Mutating a minibinder against a bacterial helix-turn-helix domain protein

The binder covers two neighbouring surfaces of its target, a bacterial helix-turn-helix domain protein: a helical patch and a stretch of beta sheet, each mixing hydrophobic and charged side chains.

Target: MSLGQKIGRLRQERGLTLQEVSEGSGLTPSFLSRLERDKVNISVANLRKLAQFFSVQMTHFFEGEDDQQLGQVVRVADRVRLSLDDAPVQVFSLLPPNSDLDARLIEAYPGSSQQGFSSRGSQMVHVLAGHVRYTLGEEQYDLAPGDTLFFRDDTAYSWTNTGHSIATMLTVSTLNPRDER

Starting binder, 64 residues: MKARRLDINLKNEKDYKMLTKLFKSFGIDIDPDEFDKEDIYQLLIVLFRSDDFYKEFKEFKKNN

Folding the sequences together gives this model.
């Protein structure tokens, strides 16, 4: 099922007209009609707006048939490692894409840092090794191995490896729709 | 299934062009002026498990 067909199916399942989706998403009815028929591509930014209107994650439109098993194992060798810049930080995705949670293993070289912006859910970070300073707004938290920091959604944050060795962190975030919090 | 590893550096012009072509073949345009790394990350995680996406990704890597 194509991206356009999945969008059209969701609209129809919700009993919505193209005009109603247009008013909620800011996309024109003509664009939505063409999109549902695979006649036009959609930008990532506009796909996010559409997903927000439907109260689903963008990944919803790319999910195939769900696994029939109660559990899914992500083996170490099958982790998706993604580098989106040249920072000395490695980020590994630990869960299947269709999870209610986002779990990451982060390996950060000494002195490295990252900034994040508000998530759609709460986040925890657990330090497995090394030392990390988290900044939440104007507050700073020094974390040692074994420490856990929790913070609520809509929190801007940054962290720095303040130690002399690779810092290893496990982060887990809930992936809630923007309503029902 | 075989191990699937995705090492993409979005600051690398060759990698960025490859990713743009891949996304376009699946109906998605990446707007360089509205680039959100977290959105790209989430889409890649789900798309990389697609056999069609992975096959096309391997073809791009093979030809580059």
């Amino acid at each position: 099922m194509s991206l356009g067909q999945k969008i059209g199916r969701l609209r129809q399942e919700r009993g919505l007209t193209l005009q109603e989706v247009s008013e909620g998403s800011g996309l024109t009815p003509s664009f939505l009609s063409r999109l549902e028929r695979d006649k036009v591509n959609i930008s990532v930014a506009n796909l996010r707006k559409l997903a927000q209107f439907f109260s689903v994650q963008m990944t919803h439109f790319f999910e195939g048939e769900d696994d029939q098993q109660l559990g899914q194992v992500v083996r170490v060798a099958d982790r998706v490692r993604l580098s989106l810049d040249d920072a000395p930080v490695q980020v590994f995705s630990l869960l299947p894409p269709n999870s209610d949670l986002d779990a990451r293993l982060i390996e950060a070289y000494p002195g490295s840092s990252q900034q994040g912006f508000s998530s759609r859910g709460s986040q925890m970070v657990h330090v497995l090794a090394g030392h990390v300073r988290y900044t939440l707004g104007e507050e700073q938290y020094d974390l040692a191995p074994g420490d856990t920091l929790f913070f609520r959604d809509d929190t801007a944050y940054s962290w720095t490896n303040t130690g002399h060795s690779i810092a290893t962190m496990l982060t887990v975030s809930t992936l809630n729709p923007r309503d029902e919090r | 299934m075989k191990a699937r590893r995705l090492d993409i550096n979005l600051k690398n012009e060759k990698d960025y062009k490859m990713l743009t072509k891949l996304f376009k073949s699946f109906g998605i345009d990446i707007d360089p002026d509205e680039f959100d790394k977290e959105d790209i990350y989430q889409l890649l995680i789900v798309l990389f498990r697609s056999d069609d996406f992975y096959k096309e990704f391997k073809e791009f890597k093979k030809n580059n």

Every structure and outcome here reflects a prediction model's reading of the interface, not an experiment. Mutations are always in the binder, and each mutant is built on and compared with the incumbent, the best design so far.

1. Methionine 1 to serine, isoleucine 28 to leucine, aspartate 29 to threonine and tyrosine 41 to phenylalanine are together predicted to improve binding. In the binder's central loop, Leu28 reaches target Leu3 as well as Phe62, and Thr29 trades a hydrogen bond to target Asn41 for one to the Ser43 backbone. Phe41, in the binder's second helix, keeps the tyrosine's contacts. Better loop packing may contribute, though no mutation is isolated. All four carry forward.

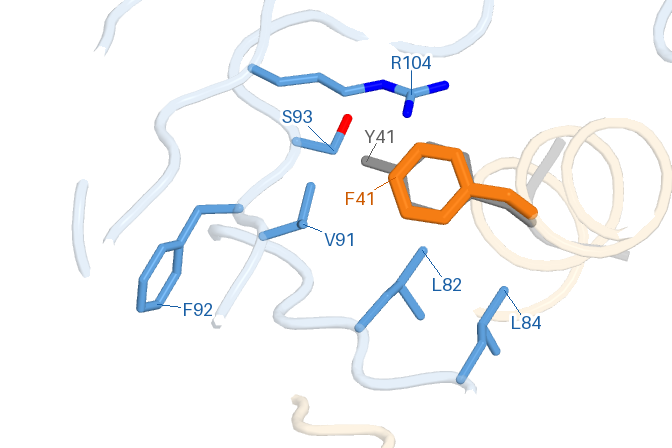
Tyrosine 41 (old side chain, gray) to phenylalanine (new, orange), with target Leu82, Leu84, Val91 and Arg104 (blue). The close-ups each come from a single predicted structure, whose polar contacts are dashed; the description keeps to bonds found in a majority of the models.

2. With glycine 27 to histidine, threonine 29 to proline, glutamate 34 to tryptophan and glutamine 42 to leucine, predicted binding is sharply reduced. The binder cannot be placed reliably. The incumbent's loop makes backbone hydrogen bonds to target Ile42 and Val44, which proline, lacking an amide hydrogen, could disrupt.

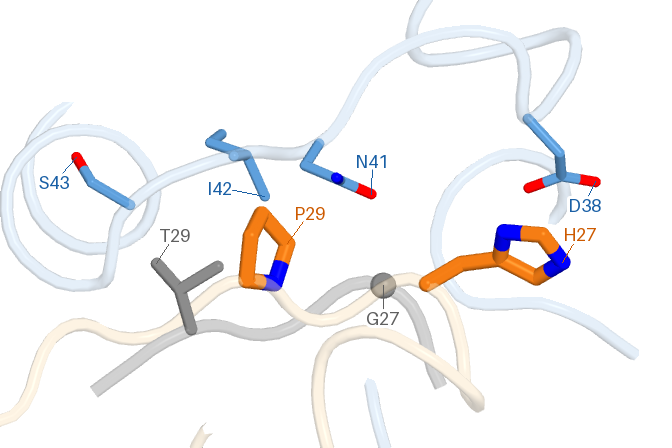
Threonine 29 to proline and glycine 27 to histidine, beside target Asn41, Ile42 and Ser43.

3. Leucine 6 to valine leaves predicted binding essentially unchanged. Valine suits the binder's strand, turning a glancing contact into packing against target Leu82 and backbone bonds with Arg81 and Ser83. Those contacts bring no clear benefit, and the incumbent stays.

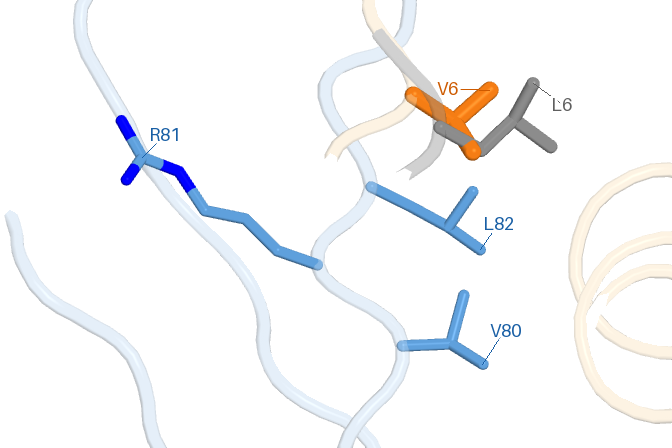
Leucine 6 to valine, beside target Val80, Arg81 and Leu82.

4. Leucine 6 to valine, aspartate 7 to lysine, isoleucine 30 to valine and valine 46 to lysine are predicted to impair binding severely. Binder Lys7 forfeits a salt bridge to target Arg81. Binder Lys46 gains one to target Asp67 but brings charge beside Phe62 and Pro97. Either could be costly.

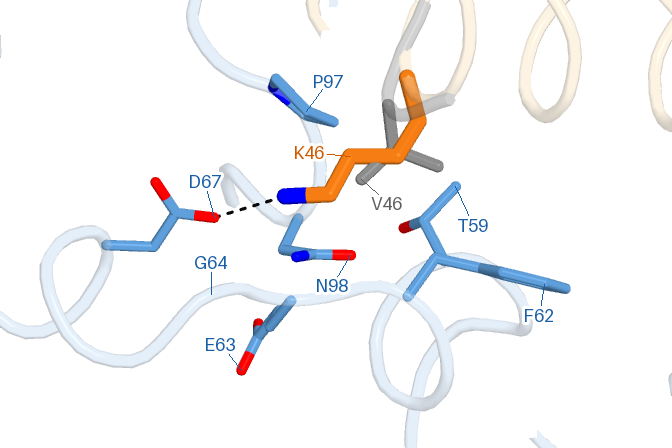
Valine 46 to lysine, near target Thr59, Phe62, Asp67 and Pro97.

5. With leucine 6 to valine, glutamate 34 to asparagine, phenylalanine 41 to leucine and isoleucine 45 to glycine, predicted binding is improved. The smaller helix residues give up packing against target Val91, Ser93 and Arg104, while the binder's strand pairs with target Arg79, Arg81 and Ser83. Less bulk may let helix and strand settle together. This becomes the incumbent.

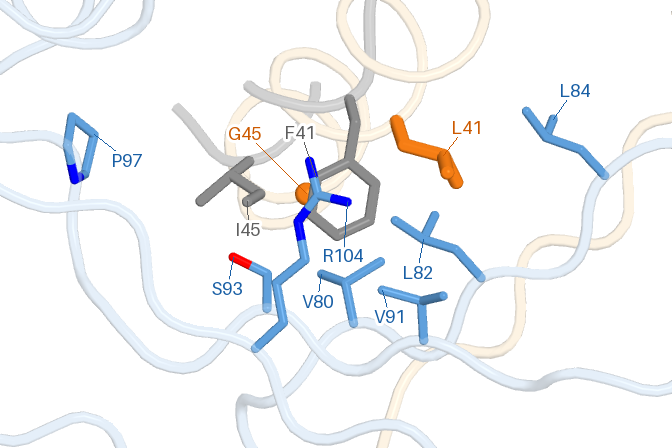
Phenylalanine 41 to leucine and isoleucine 45 to glycine, facing target Leu82, Leu84 and Ser93.

6. Serine 1 to alanine, lysine 2 to methionine, leucine 28 to valine and glutamate 38 to glycine make little difference to predicted binding. Binder Val28 swaps target Leu3, Leu47 and Phe62 for Val44, and binder Gly38 loses the salt bridge to target Arg104. New amino-terminal packing against target Val76 and Ala77 may compensate. None is kept.

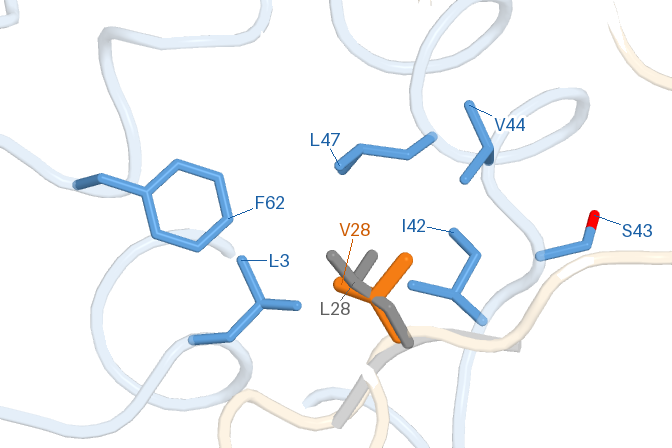
Leucine 28 to valine, among target Leu3, Val44, Leu47 and Phe62.

7. Asparagine 9 to arginine, leucine 28 to threonine, threonine 29 to tryptophan and glycine 45 to leucine greatly reduce predicted binding. Binder Thr28 exchanges hydrophobic packing for a hydrogen bond to the target's Ile42 backbone. Binder Leu45 meets target Val80 and Leu82, but the pose shifts and strand pairing frays, suggesting crowding.

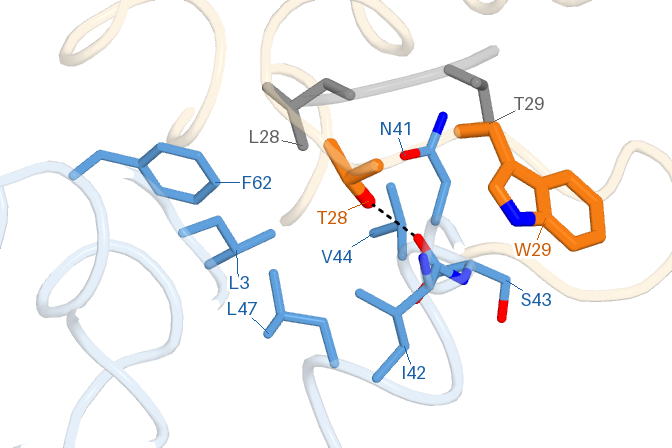
Threonine 29 to tryptophan and leucine 28 to threonine, near target Asn41, Ile42 and Phe62.

8. Threonine 29 to tyrosine, aspartate 39 to valine, leucine 43 to threonine and glycine 45 to leucine are predicted to impair binding badly. The loop keeps its backbone pairing, but binder Val39 cannot form the salt bridge to target Arg48, and binder Thr43 falls short of target Phe62. These helix losses plausibly outweigh the packing added by the larger residues.

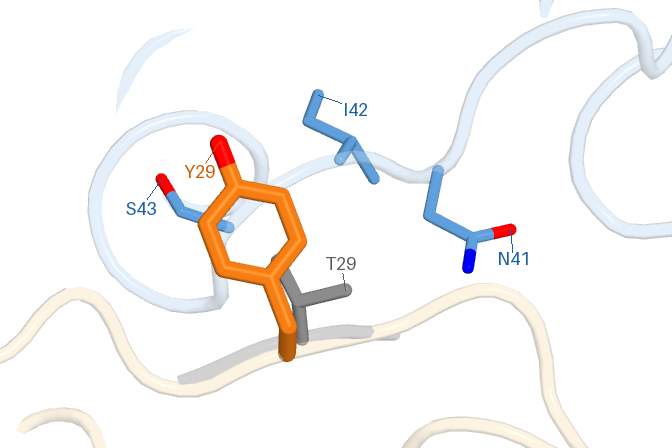
Threonine 29 to tyrosine, beside target Asn41, Ile42 and Ser43.

9. After arginine 5 to methionine, isoleucine 8 to valine, phenylalanine 23 to methionine and leucine 28 to glutamine, predicted binding falls steeply. No dependable pose emerges. In the incumbent, Phe23 covers target Val44 and Leu28 sits among target Leu3, Leu47 and Phe62, probably poor surroundings for a polar amide.

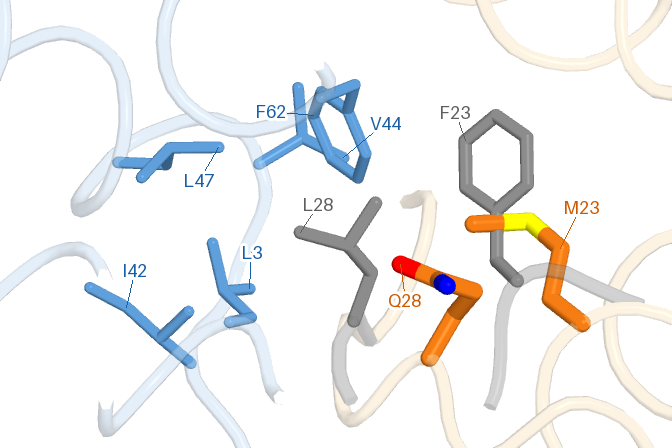
Leucine 28 to glutamine and phenylalanine 23 to methionine, with target Leu3, Val44 and Phe62.

10. Leucine 47 to phenylalanine is predicted to improve binding. Both side chains pack from the second helix against target Phe62, but the ring may offer a broader, aromatic contact. Small contacts also shift elsewhere. Here the gain belongs to a single mutation, which joins the incumbent.

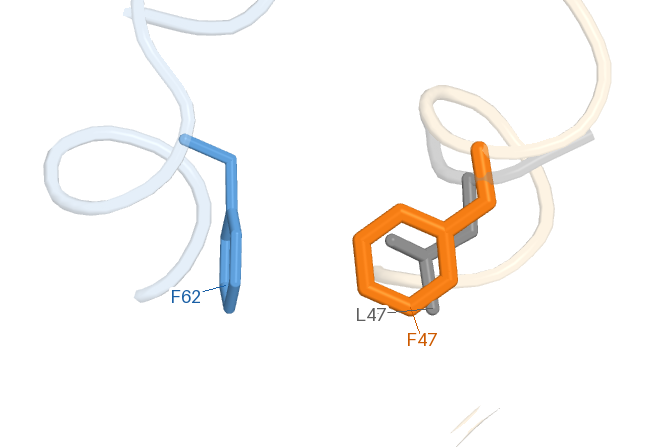
Leucine 47 to phenylalanine, beside target Phe62.

11. With alanine 3 to arginine, isoleucine 8 to tyrosine, phenylalanine 26 to threonine and threonine 29 to phenylalanine, predicted binding is much reduced. Binder Tyr8 loses the backbone bonds to target Ser83 and Asp85, and Thr26, in the binder's first helix, only grazes target Phe62. Binder Phe29 adds packing but lacks the hydroxyl that likely bonded to target Ser43.

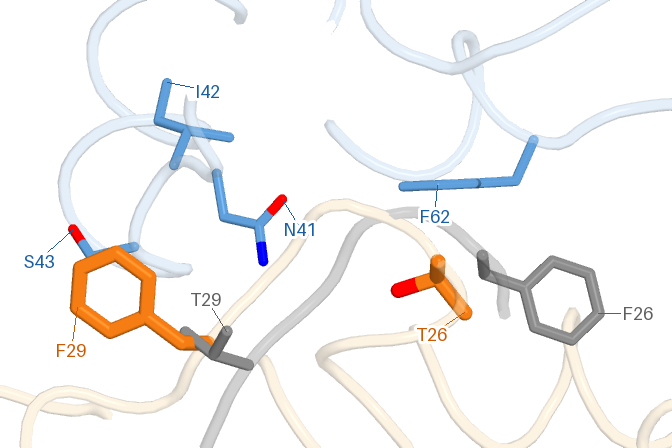
Threonine 29 to phenylalanine and phenylalanine 26 to threonine, near target Asn41, Ser43 and Phe62.

12. Serine 1 to glutamine, leucine 28 to tryptophan, lysine 37 to arginine and valine 46 to isoleucine are predicted to impair binding heavily. The mutant's placement is too uncertain to read contacts. Tryptophan may overfill the leucine's niche between target Leu3, Leu47 and Phe62.

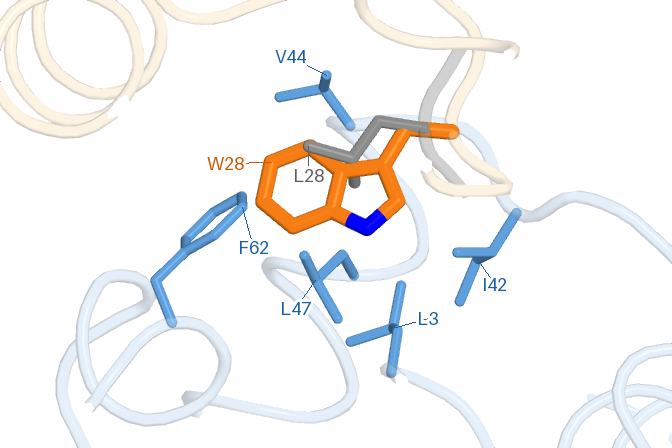
Leucine 28 to tryptophan, among target Leu3, Leu47 and Phe62.

13. Arginine 4 to lysine, valine 6 to isoleucine, aspartate 7 to asparagine and leucine 43 to isoleucine cut predicted binding sharply. Binder Lys4 loses backbone pairing with target Arg79, while binder Ile43 keeps target Val44 but loses Met58 and Phe62. Side-chain shape seems to matter here, since isoleucine branches closer to the backbone than leucine.

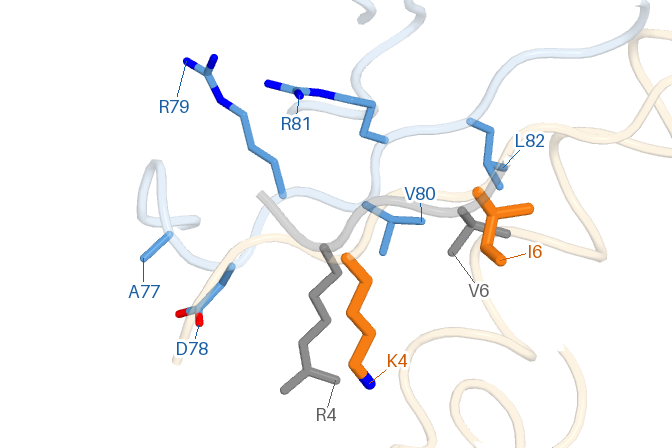
Valine 6 to isoleucine and arginine 4 to lysine, along target Arg79 through Leu82.

14. With arginine 5 to glutamate, predicted binding is about the same. This strand position held a positive charge near target Arg81 and now forms a salt bridge with it. Perhaps water screens both interactions; the contacts alone do not explain the result. The incumbent stands.

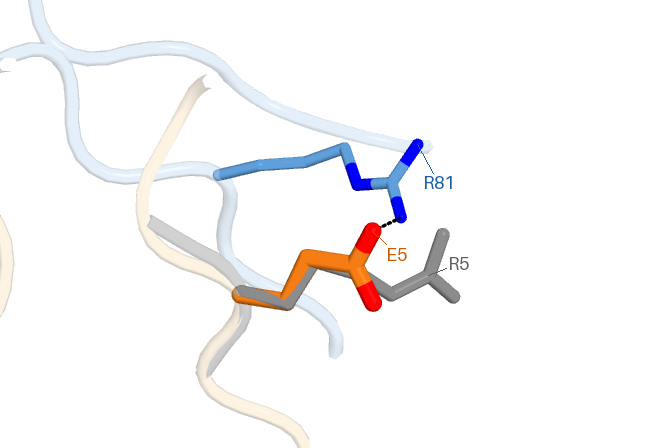
Arginine 5 to glutamate, beside target Arg81.

15. Aspartate 39 to asparagine, leucine 41 to proline, leucine 43 to proline and valine 46 to leucine are predicted to impair binding drastically. No convincing complex forms. Two prolines probably break the second helix, and asparagine cannot replace the salt bridges to target Arg48 and Arg120.

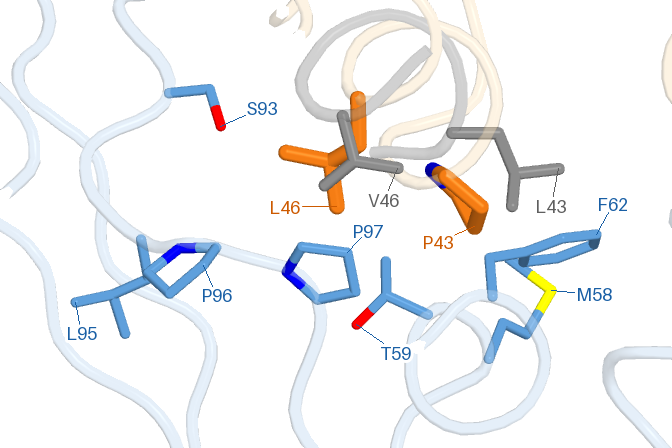
Leucine 43 to proline and valine 46 to leucine, with target Met58, Phe62 and Pro97.

16. For arginine 4 to tyrosine, leucine 10 to lysine, leucine 28 to serine and leucine 43 to isoleucine, predicted binding is far weaker. The binder's position is unresolved. Its Leu28 and Leu43 both rested against target Phe62, so replacing them may undo that hydrophobic cluster.

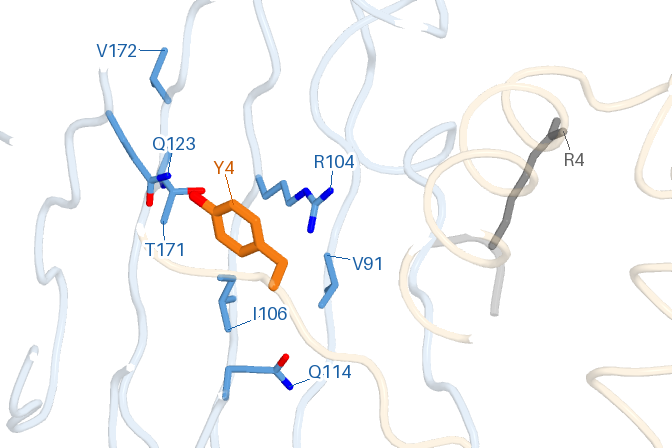
Arginine 4 to tyrosine, with target Val91, Arg104 and Ile106.

17. Arginine 4 to leucine, glutamine 42 to valine, valine 46 to tryptophan and arginine 49 to isoleucine strongly reduce predicted binding. There is no trustworthy pose. Binder Val42 cannot supply glutamine's hydrogen bond to target Gln57, and tryptophan may be too large beside target Thr59 and Pro97.

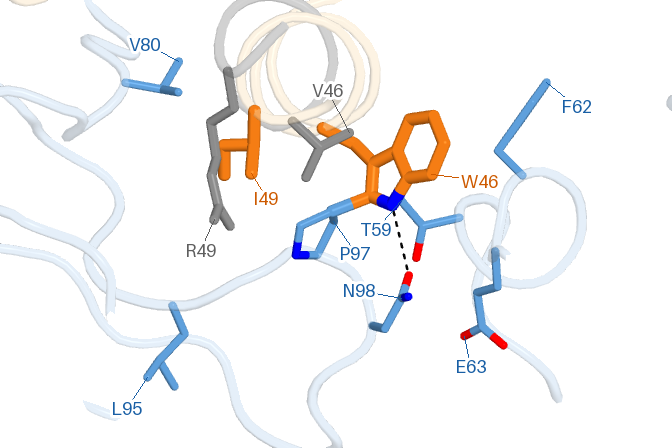
Arginine 49 to isoleucine and valine 46 to tryptophan, near target Thr59, Phe62 and Pro97.

18. Lysine 11 to asparagine, glutamate 38 to tyrosine, leucine 41 to methionine and glutamine 42 to tyrosine are predicted to impair binding. The tyrosines add packing but sacrifice the salt bridge to target Arg104 and the hydrogen bond to target Gln57. Mutant 6 shed that bridge without net cost, so its loss may not be the explanation.

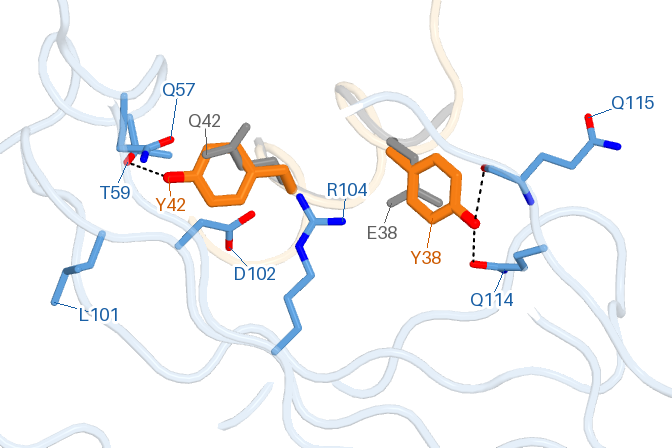
Glutamine 42 to tyrosine and glutamate 38 to tyrosine, near target Gln57, Arg104 and Gln114.

The best design is mutant 10, which includes the changes inherited from mutants 1 and 5. Its interface is modelled confidently, and its predicted binding is far better than the starting binder's.

Final binder: SKARRVDINLKNEKDYKMLTKLFKSFGLTIDPDNFDKEDILQLLGVFFRSDDFYKEFKEFKKNN

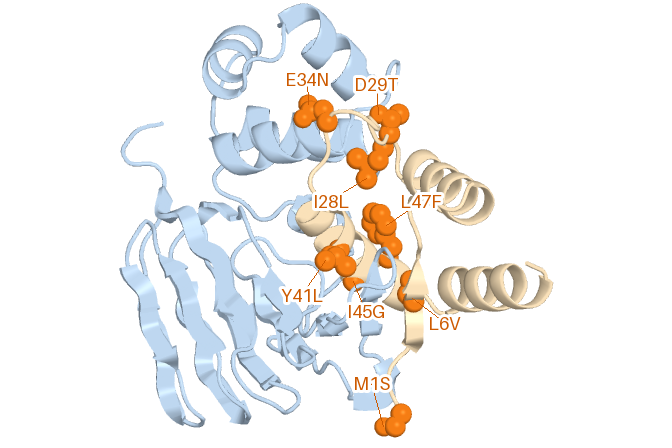
The final complex, with the target pale blue, the binder pale orange and side chains that differ from the start as orange spheres.

The predictions favor a hydrophobic cluster around target Val44 and Phe62, supplied by binder Phe23, Phe26, Leu28, Leu43 and Phe47, although only Phe47's benefit is isolated. They also favor backbone pairing in two places: binder residues 4, 6 and 8 along target Arg79 to Asp85, and binder Gly27 and Thr29 against target Ile42 and Val44. On the binder's second helix, the preferred pattern is acidic Asp39 facing target Arg48 and Arg120, polar Gln42 facing target Gln57, and modest bulk at Leu41, Gly45 and Val46.

What to avoid is less certain, because it rests on combined mutations. In the binder, the predictions disfavor polar or very large residues at 28, aromatics or proline at 29, beta-branched residues at 43, larger residues at 46 and proline within the second helix. An added salt bridge or hydrogen bond does not by itself guarantee better predicted binding.